User: How does this nanobody sit on its target, a DUF4828 domain-containing protein from Ligilactobacillus faecis?

Target: MKQNGWLNNLSQTLFSHVIKLKKQKAIQVALPSIYIGTWRFTDELSKRKHSLEITPDLHILIDHRELAGQVQILTEKELVFLDGYGYQLRVDAVDGQPISVYDEADNRVYELEHT

Starting design: QVQLQESGGGLVAAGGSLRLSCAASGNLSSLQNVGWYRQAPGKERELVASILLEGIPSYADSVKGRFTISRDNAKNTVYLAMASLKPEDTAVYYCAARGFTDVIRLNPPPEDMDYWGQGTQVTVSS

Co-folded model of the target and the binder:
């Protein structure tokens, strides 16, 4: 008795779901680390350099000053922060590396350099 | 399938404290978020506090500094410690949880949540 086909298929389906859940959990645990760190960017109009820091508890600092607001969304492609006035700050990532930040308040994109 | 059961609600005087507990039947480690929501009569259900698997908490502005969400993985339980309670905190409090997705929301709206408890009443007298 092959059990056989139906029971085997159910068991393999349950195993596949366990593997999928373990992978999704690992991705979620790793997602904040994509964005945690210190970066620099340049305002091309003023030529001034600025710092961006994202802490392990997901606070955001620009030039060592904490922004009022809260991170709302994290994915492998972006971190979305909503400030106290309702404007978004969006950090975009490619291949696990932040590359730019969009500031909705001034409608500008800044390129990030890892420090 | 996860089942959630709240406890710890009751009647308390203004300025008082309560601790709510949310016991999960499944493994808390299989959940992306666990949160507390509340609903007063005639109002929509609203987020109170949420905690990620990694332990990162998020709070509604109305409860910041007064409420603390925490998790105890050994007991498979999430807690909401409520201090400095006000009559406006009177509501049914619900525990809710969301399974893993590739999108983490730190302040998930009620419609994002996959599992709900039955609710526990908190009444704060003036």
């Amino acid at each position: 008795m092959k059990q056989n086909g139906w029971l085997n298929n159910l068991s393999q389906t349950l195993f596949s779901h366990v593997i999928k859940l373990k992978k999704q959990k690992a991705i979620q645990v790793a997602l904040p680390s994509i964005y945690i760190g210190t970066w620099r960017f340049t305002d091309e109009l003023s030529k001034r350099k600025h710092s961006l820091e994202i802490t392990p508890d997901l606070h955001i600092l620009i030039d060592h000053r904490e922004l009022a607001g809260q991170v709302q969304i994290l994915t492998e492609k972006e971190l979305v922060f909503l400030d106290g006035y309702g404007y978004q700050l969006r950090v975009d990532a490619v291949d696990g590396q932040p590359i730019s930040v969009y500031d909705e308040a001034d409608n500008r994109v800044y390129e990030l350099e890892h420090t | 399938q996860v089942q959630l059961q709240e406890s710890g609600g009751g009647l308390v005087a203004a300025g008082g404290s309560l601790r709510l507990s949310c016991a999960a039947s499944g493994n808390l480690s299989s959940l992306q978020n666990v949160g507390w929501y509340r609903q007063a009569p005639g109002k929509e259900r609203e987020l109170v506090a949420s905690i990620l698997l990694e332990g990162i908490p998020s709070y509604a502005d109305s409860v910041k500094g007064r409420f603390t969400i925490s998790r105890d993985n050994a007991k498979n339980t999430v807690y909401l410690a409520m201090a400095s309670l006000k009559p406006e905190d009177t509501a049914v409090y619900y525990c809710a949880a969301r399974g893993f997705t590739d999108v983490i929301r730190l302040n998930p709206p009620p419609e994002d949540m996959d599992y709900w408890g039955q609710g526990t009443q908190v009444t704060v007298s003036s």

Model: All structures and binding effects here are computed predictions, not measurements. Numbering is sequential along each chain.

In the binder's CDR3, Ile104 and Leu106 pair backbones with target Leu74 and Gln72 and rest against hydrophobic side chains. Binder Phe100 lies on target Gln24, Lys25 and Gln28. Binder Gln32 and Glu54 hydrogen-bond to target Gln28, and binder Ser58 and Asn107 to target Gln70.

User: After L52E and V103G, does the binder attach better?

Model: No, it is predicted to attach far less well. Binder Leu52 grazes target Gln28 and binder Val103 rests on target Thr75, but the variant has no reliable placement. Glycine may loosen CDR3, or the new charge may fit poorly.

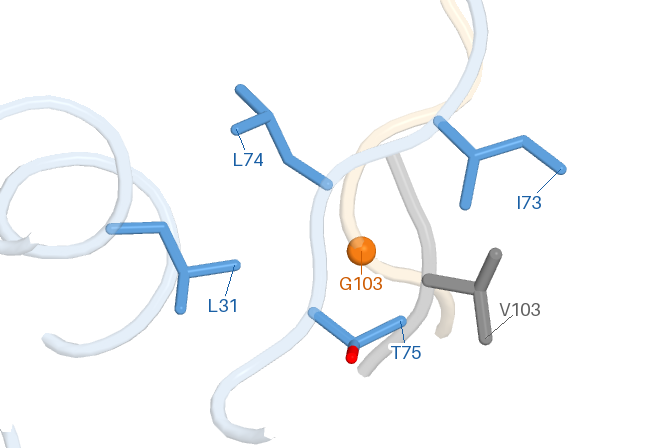
V103G laid onto the earlier pose near target Leu74 and Thr75, with the old side chain gray, the new residue orange and target residues blue. Throughout, dashed lines are the polar contacts of just the one model drawn; the text follows the consensus of the predictions, so the two can differ.

User: Could S58T with N107Q weaken the interaction?

Model: Unlikely; the pair is predicted to strengthen it, making this the running best. Both positions trade hydrogen bonds to target Gln70 for light contact, and some packing on target Ile73 and Leu74 disappears, so the contacts don't explain the gain.

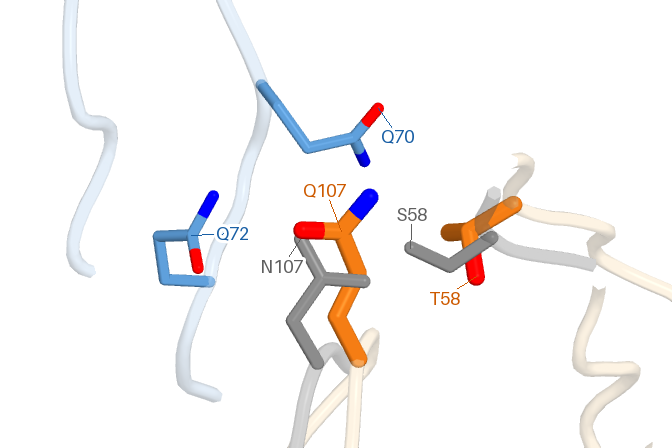
N107Q and S58T beside target Gln70 and Gln72.

User: What happens to binding with L53P and F100L?

Model: Predicted binding falls sharply. Binder Leu53 and Phe100 both lean on target Gln28, whereas the variant finds no dependable pose. Proline may distort CDR2, and leucine may cover the target loop less well than a ring.

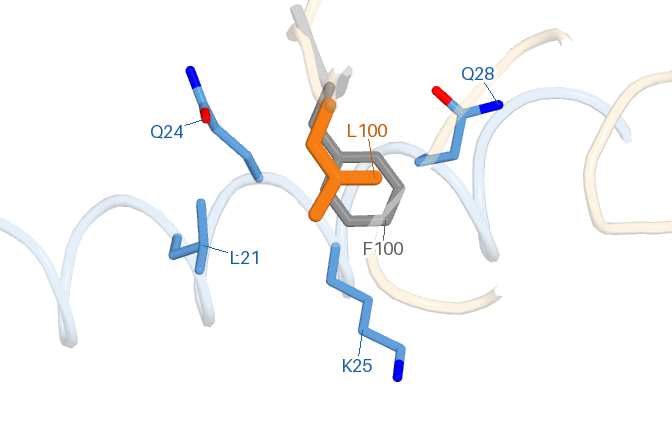
F100L laid onto the earlier pose near target Gln24, Lys25 and Gln28.

User: Before I order F100Y with T101E, does it hurt binding?

Model: Yes, modelled binding suffers badly, and the new contacts are uncertain. Beforehand, binder Phe100 covers the target loop and Thr101 brushes its Gln28. The added hydroxyl or the negative charge may be hard to accommodate there.

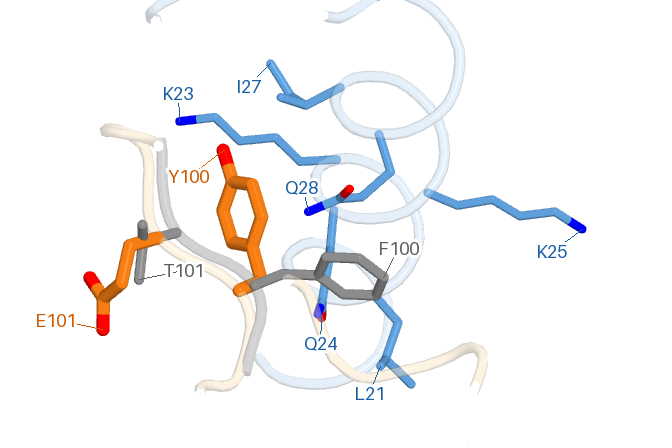
F100Y and T101E with target Lys23, Gln24, Lys25 and Gln28.

User: Is the E54R, V103I, I104F design a better binder than the running best?

Model: No, it is predicted to be far poorer. The original residues meet target Pro32, Thr75 and Leu31, respectively; their replacements cannot be placed confidently. Extra bulk might disrupt the backbone pairing with target Leu74, though the charge reversal could also matter.

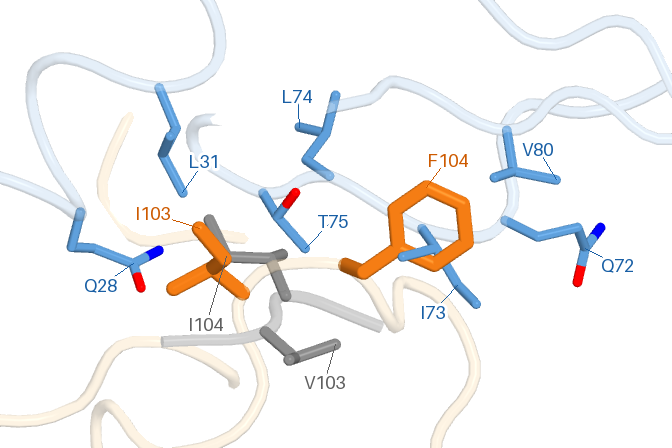
I104F and V103I laid onto the earlier pose near target Leu31, Leu74 and Thr75.

User: Does the binder attach better after T58S, F100D and I104M?

Model: No, predicted attachment is much weaker, with no settled pose. Aspartate removes the ring lying on the target loop, and flexible methionine replaces the branched side chain against target Leu31. Either could cost packing. Binder Thr58 only skims target Gln70.

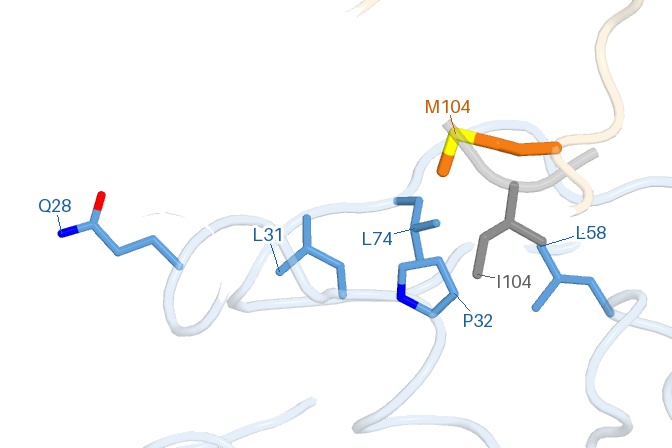
I104M among target Gln28, Leu31, Pro32 and Leu74.

User: Could Y59L, R98E and R105E weaken the interaction?

Model: Unlikely; they are expected to strengthen it greatly, and this becomes the running best. Binder Arg98 has no steady contact, but Glu98 forms a salt bridge with target Lys23. Binder Leu59 now grazes target Gln70, while position 105 still brushes target Gln72 and Ile73.

Nearby, binder Phe100 swaps packing on target Gln24 and Lys25 for a backbone bond to Ala26, and binder Thr101 settles on target Lys23 and Gln24. Acids plausibly suit this lysine-rich loop better than arginines, though no single change can take the credit.

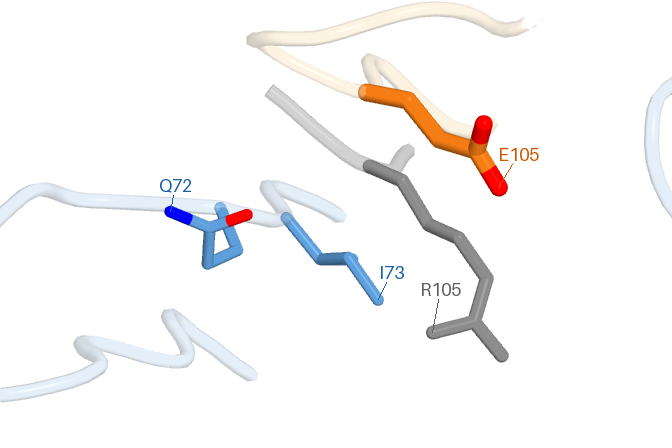
R105E beside target Gln72 and Ile73.

User: What happens to binding in the E98K, T101S design?

Model: It is predicted to go down. The salt bridge to target Lys23 disappears, plausibly because like charges repel. Binder Ser101 hydrogen-bonds with target Gln28 in place of threonine's packing on Lys23 and Gln24. The pose shifts, losing backbone bonds to target Gln24 and Ala26.

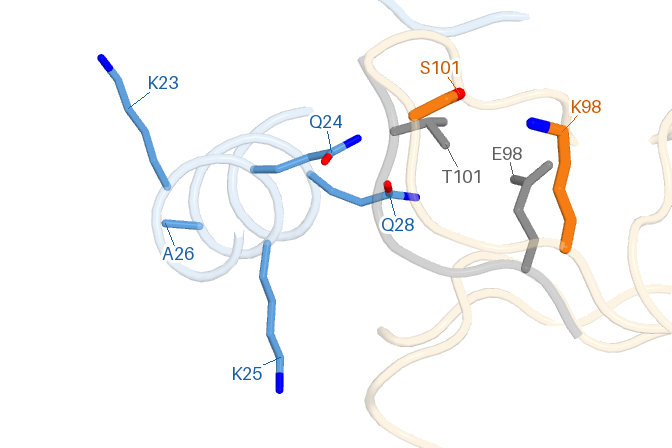
T101S and E98K with target Lys23, Gln24 and Gln28.

User: Before L106F and D112I go on the order sheet, do they hurt binding?

Model: Yes, computed binding suffers. Binder Phe106 keeps leucine's contacts and adds target Leu58 and Ile73. However, binder Asp112's salt bridge to target Lys23 gives way to isoleucine contacts with target Lys20. The lost charge pair may outweigh the extra packing.

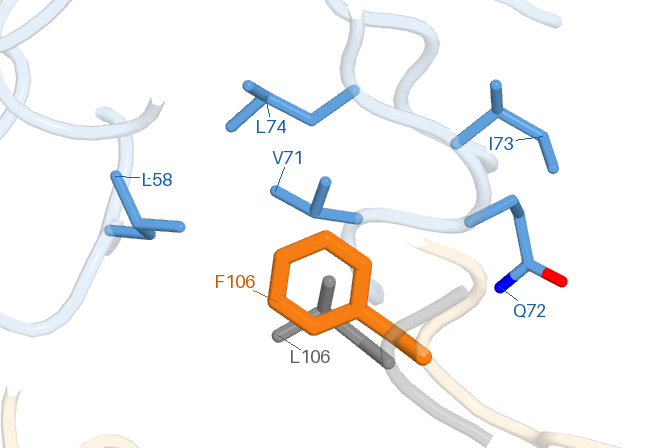
L106F against target Leu58 and Val71 through Leu74.

User: Does the L59M, L106K version bind better than the running best?

Model: No, it is modelled as much poorer, without a trustworthy pose. Binder Leu59 hardly reaches the target, but Leu106 nestles against target Val71, Gln72 and Leu74. A charge probably fits that largely hydrophobic patch badly.

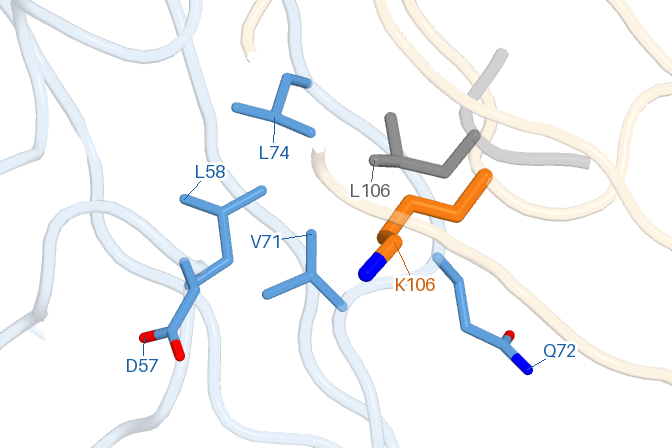
L106K near target Asp57, Leu58, Val71 and Leu74.

User: After F100A and D112Y, is attachment better?

Model: No, it is predicted to be weaker. Binder Ala100 touches target Ile27 instead of Ala26 and Gln28, and binder Tyr112 loses the bridge to target Lys23. Binder Asp102 also loses its hydrogen bonds to target Gln24, suggesting a looser hold on the loop.

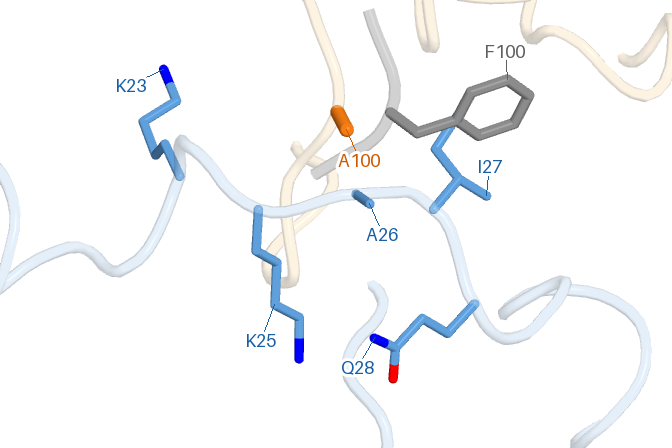
F100A beside target Ala26, Ile27 and Gln28.

User: Could L53Y with L106G weaken the interaction?

Model: Yes, a large weakening is predicted, and no clear pose emerges. Binder Leu53 only grazes target Gln28. Glycine removes the side chain resting on target Val71 and Leu74, and its flexibility may undermine the backbone pairing with target Gln72.

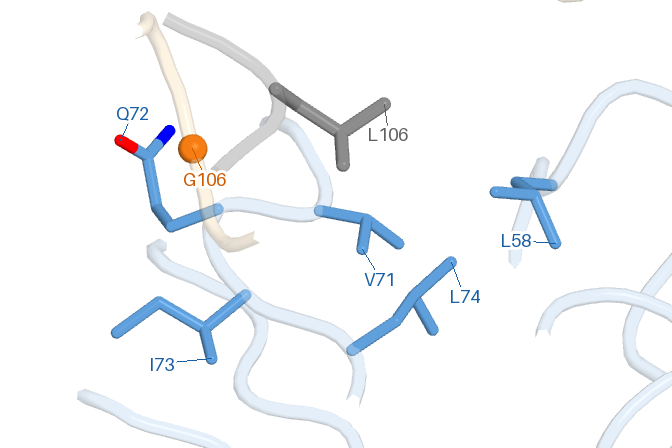
L106G laid onto the earlier pose near target Val71, Gln72 and Leu74.

User: What happens to binding with L53F, F100L and T101D?

Model: It is expected to drop steeply. Binder Phe53 loses leucine's light contact, while Leu100 and Asp101 merely brush the target where their predecessors grip its loop. The pose moves, and binder Glu98 and Asp102 release target Lys23 and Gln24, so these loop contacts may depend on one another.

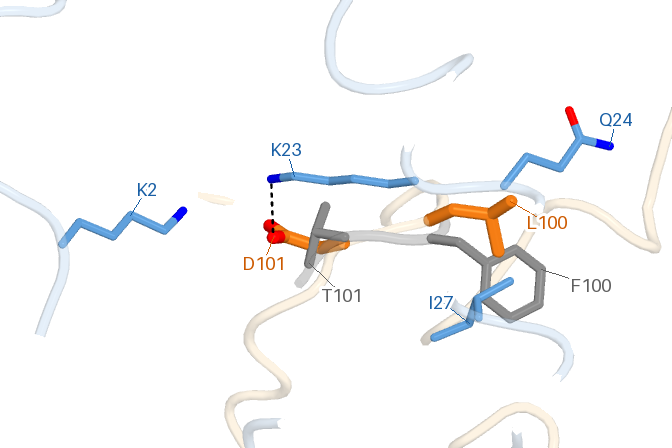
F100L and T101D near target Lys2, Lys23 and Gln24, with the old binder laid onto the new pose.

User: If I order N33Q with L53N, does binding suffer?

Model: No, the pair is predicted to help, and this becomes the running best. Binder position 33 still has no steady contact and position 53 still skims target Gln28, so the contacts leave the gain unexplained.

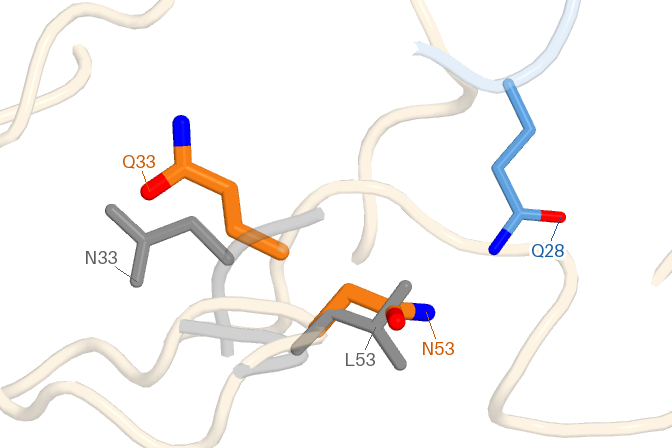
L53N and N33Q with target Gln28.

User: Is the F100R, T101N, Q107P design better than the running best?

Model: No, it is a far poorer binder in the predictions. Binder Arg100 and Asn101 lose the contacts with target Lys23, Gln24, Ala26 and Gln28, and proline gives up glutamine's hydrogen bond to target Gln70. Binder Glu98's salt bridge goes too. The target's lysines may repel arginine, and proline may strain CDR3.

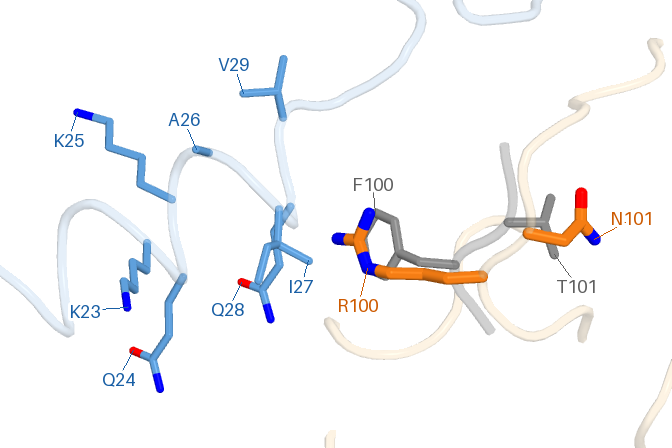
T101N and F100R beside target Lys23 through Val29.

User: Which design is best overall, and what does this target want?

Model: The best carries N33Q, L53N, S58T, Y59L, R98E, R105E and N107Q. It is predicted to bind far better than the start, with a confidently modelled interface.

Final design: QVQLQESGGGLVAAGGSLRLSCAASGNLSSLQQVGWYRQAPGKERELVASILNEGIPTLADSVKGRFTISRDNAKNTVYLAMASLKPEDTAVYYCAAEGFTDVIELQPPPEDMDYWGQGTQVTVSS

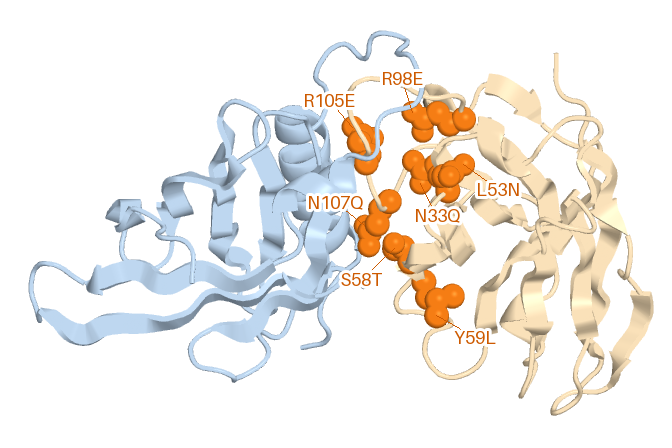
The final complex, with the target pale blue, the binder pale orange and side chains that differ from the start as orange spheres.

The predictions favor a CDR3 that holds two surfaces. Along the target strand, binder Ile104 and Leu106 supply backbone pairing and aliphatic packing, flanked by Val103 on target Thr75 and Gln107 on target Gln70. At the lysine-rich loop, acidic binder residues 98 and 112 pair with target Lys23, while binder Phe100, Thr101 and Asp102 add packing and backbone bonds.

They disfavor designs that remove those acids, replace binder Phe100, Thr101 or Ile104, or put glycine or lysine at binder position 106. Because every design combines changes, each single-position preference remains an inference.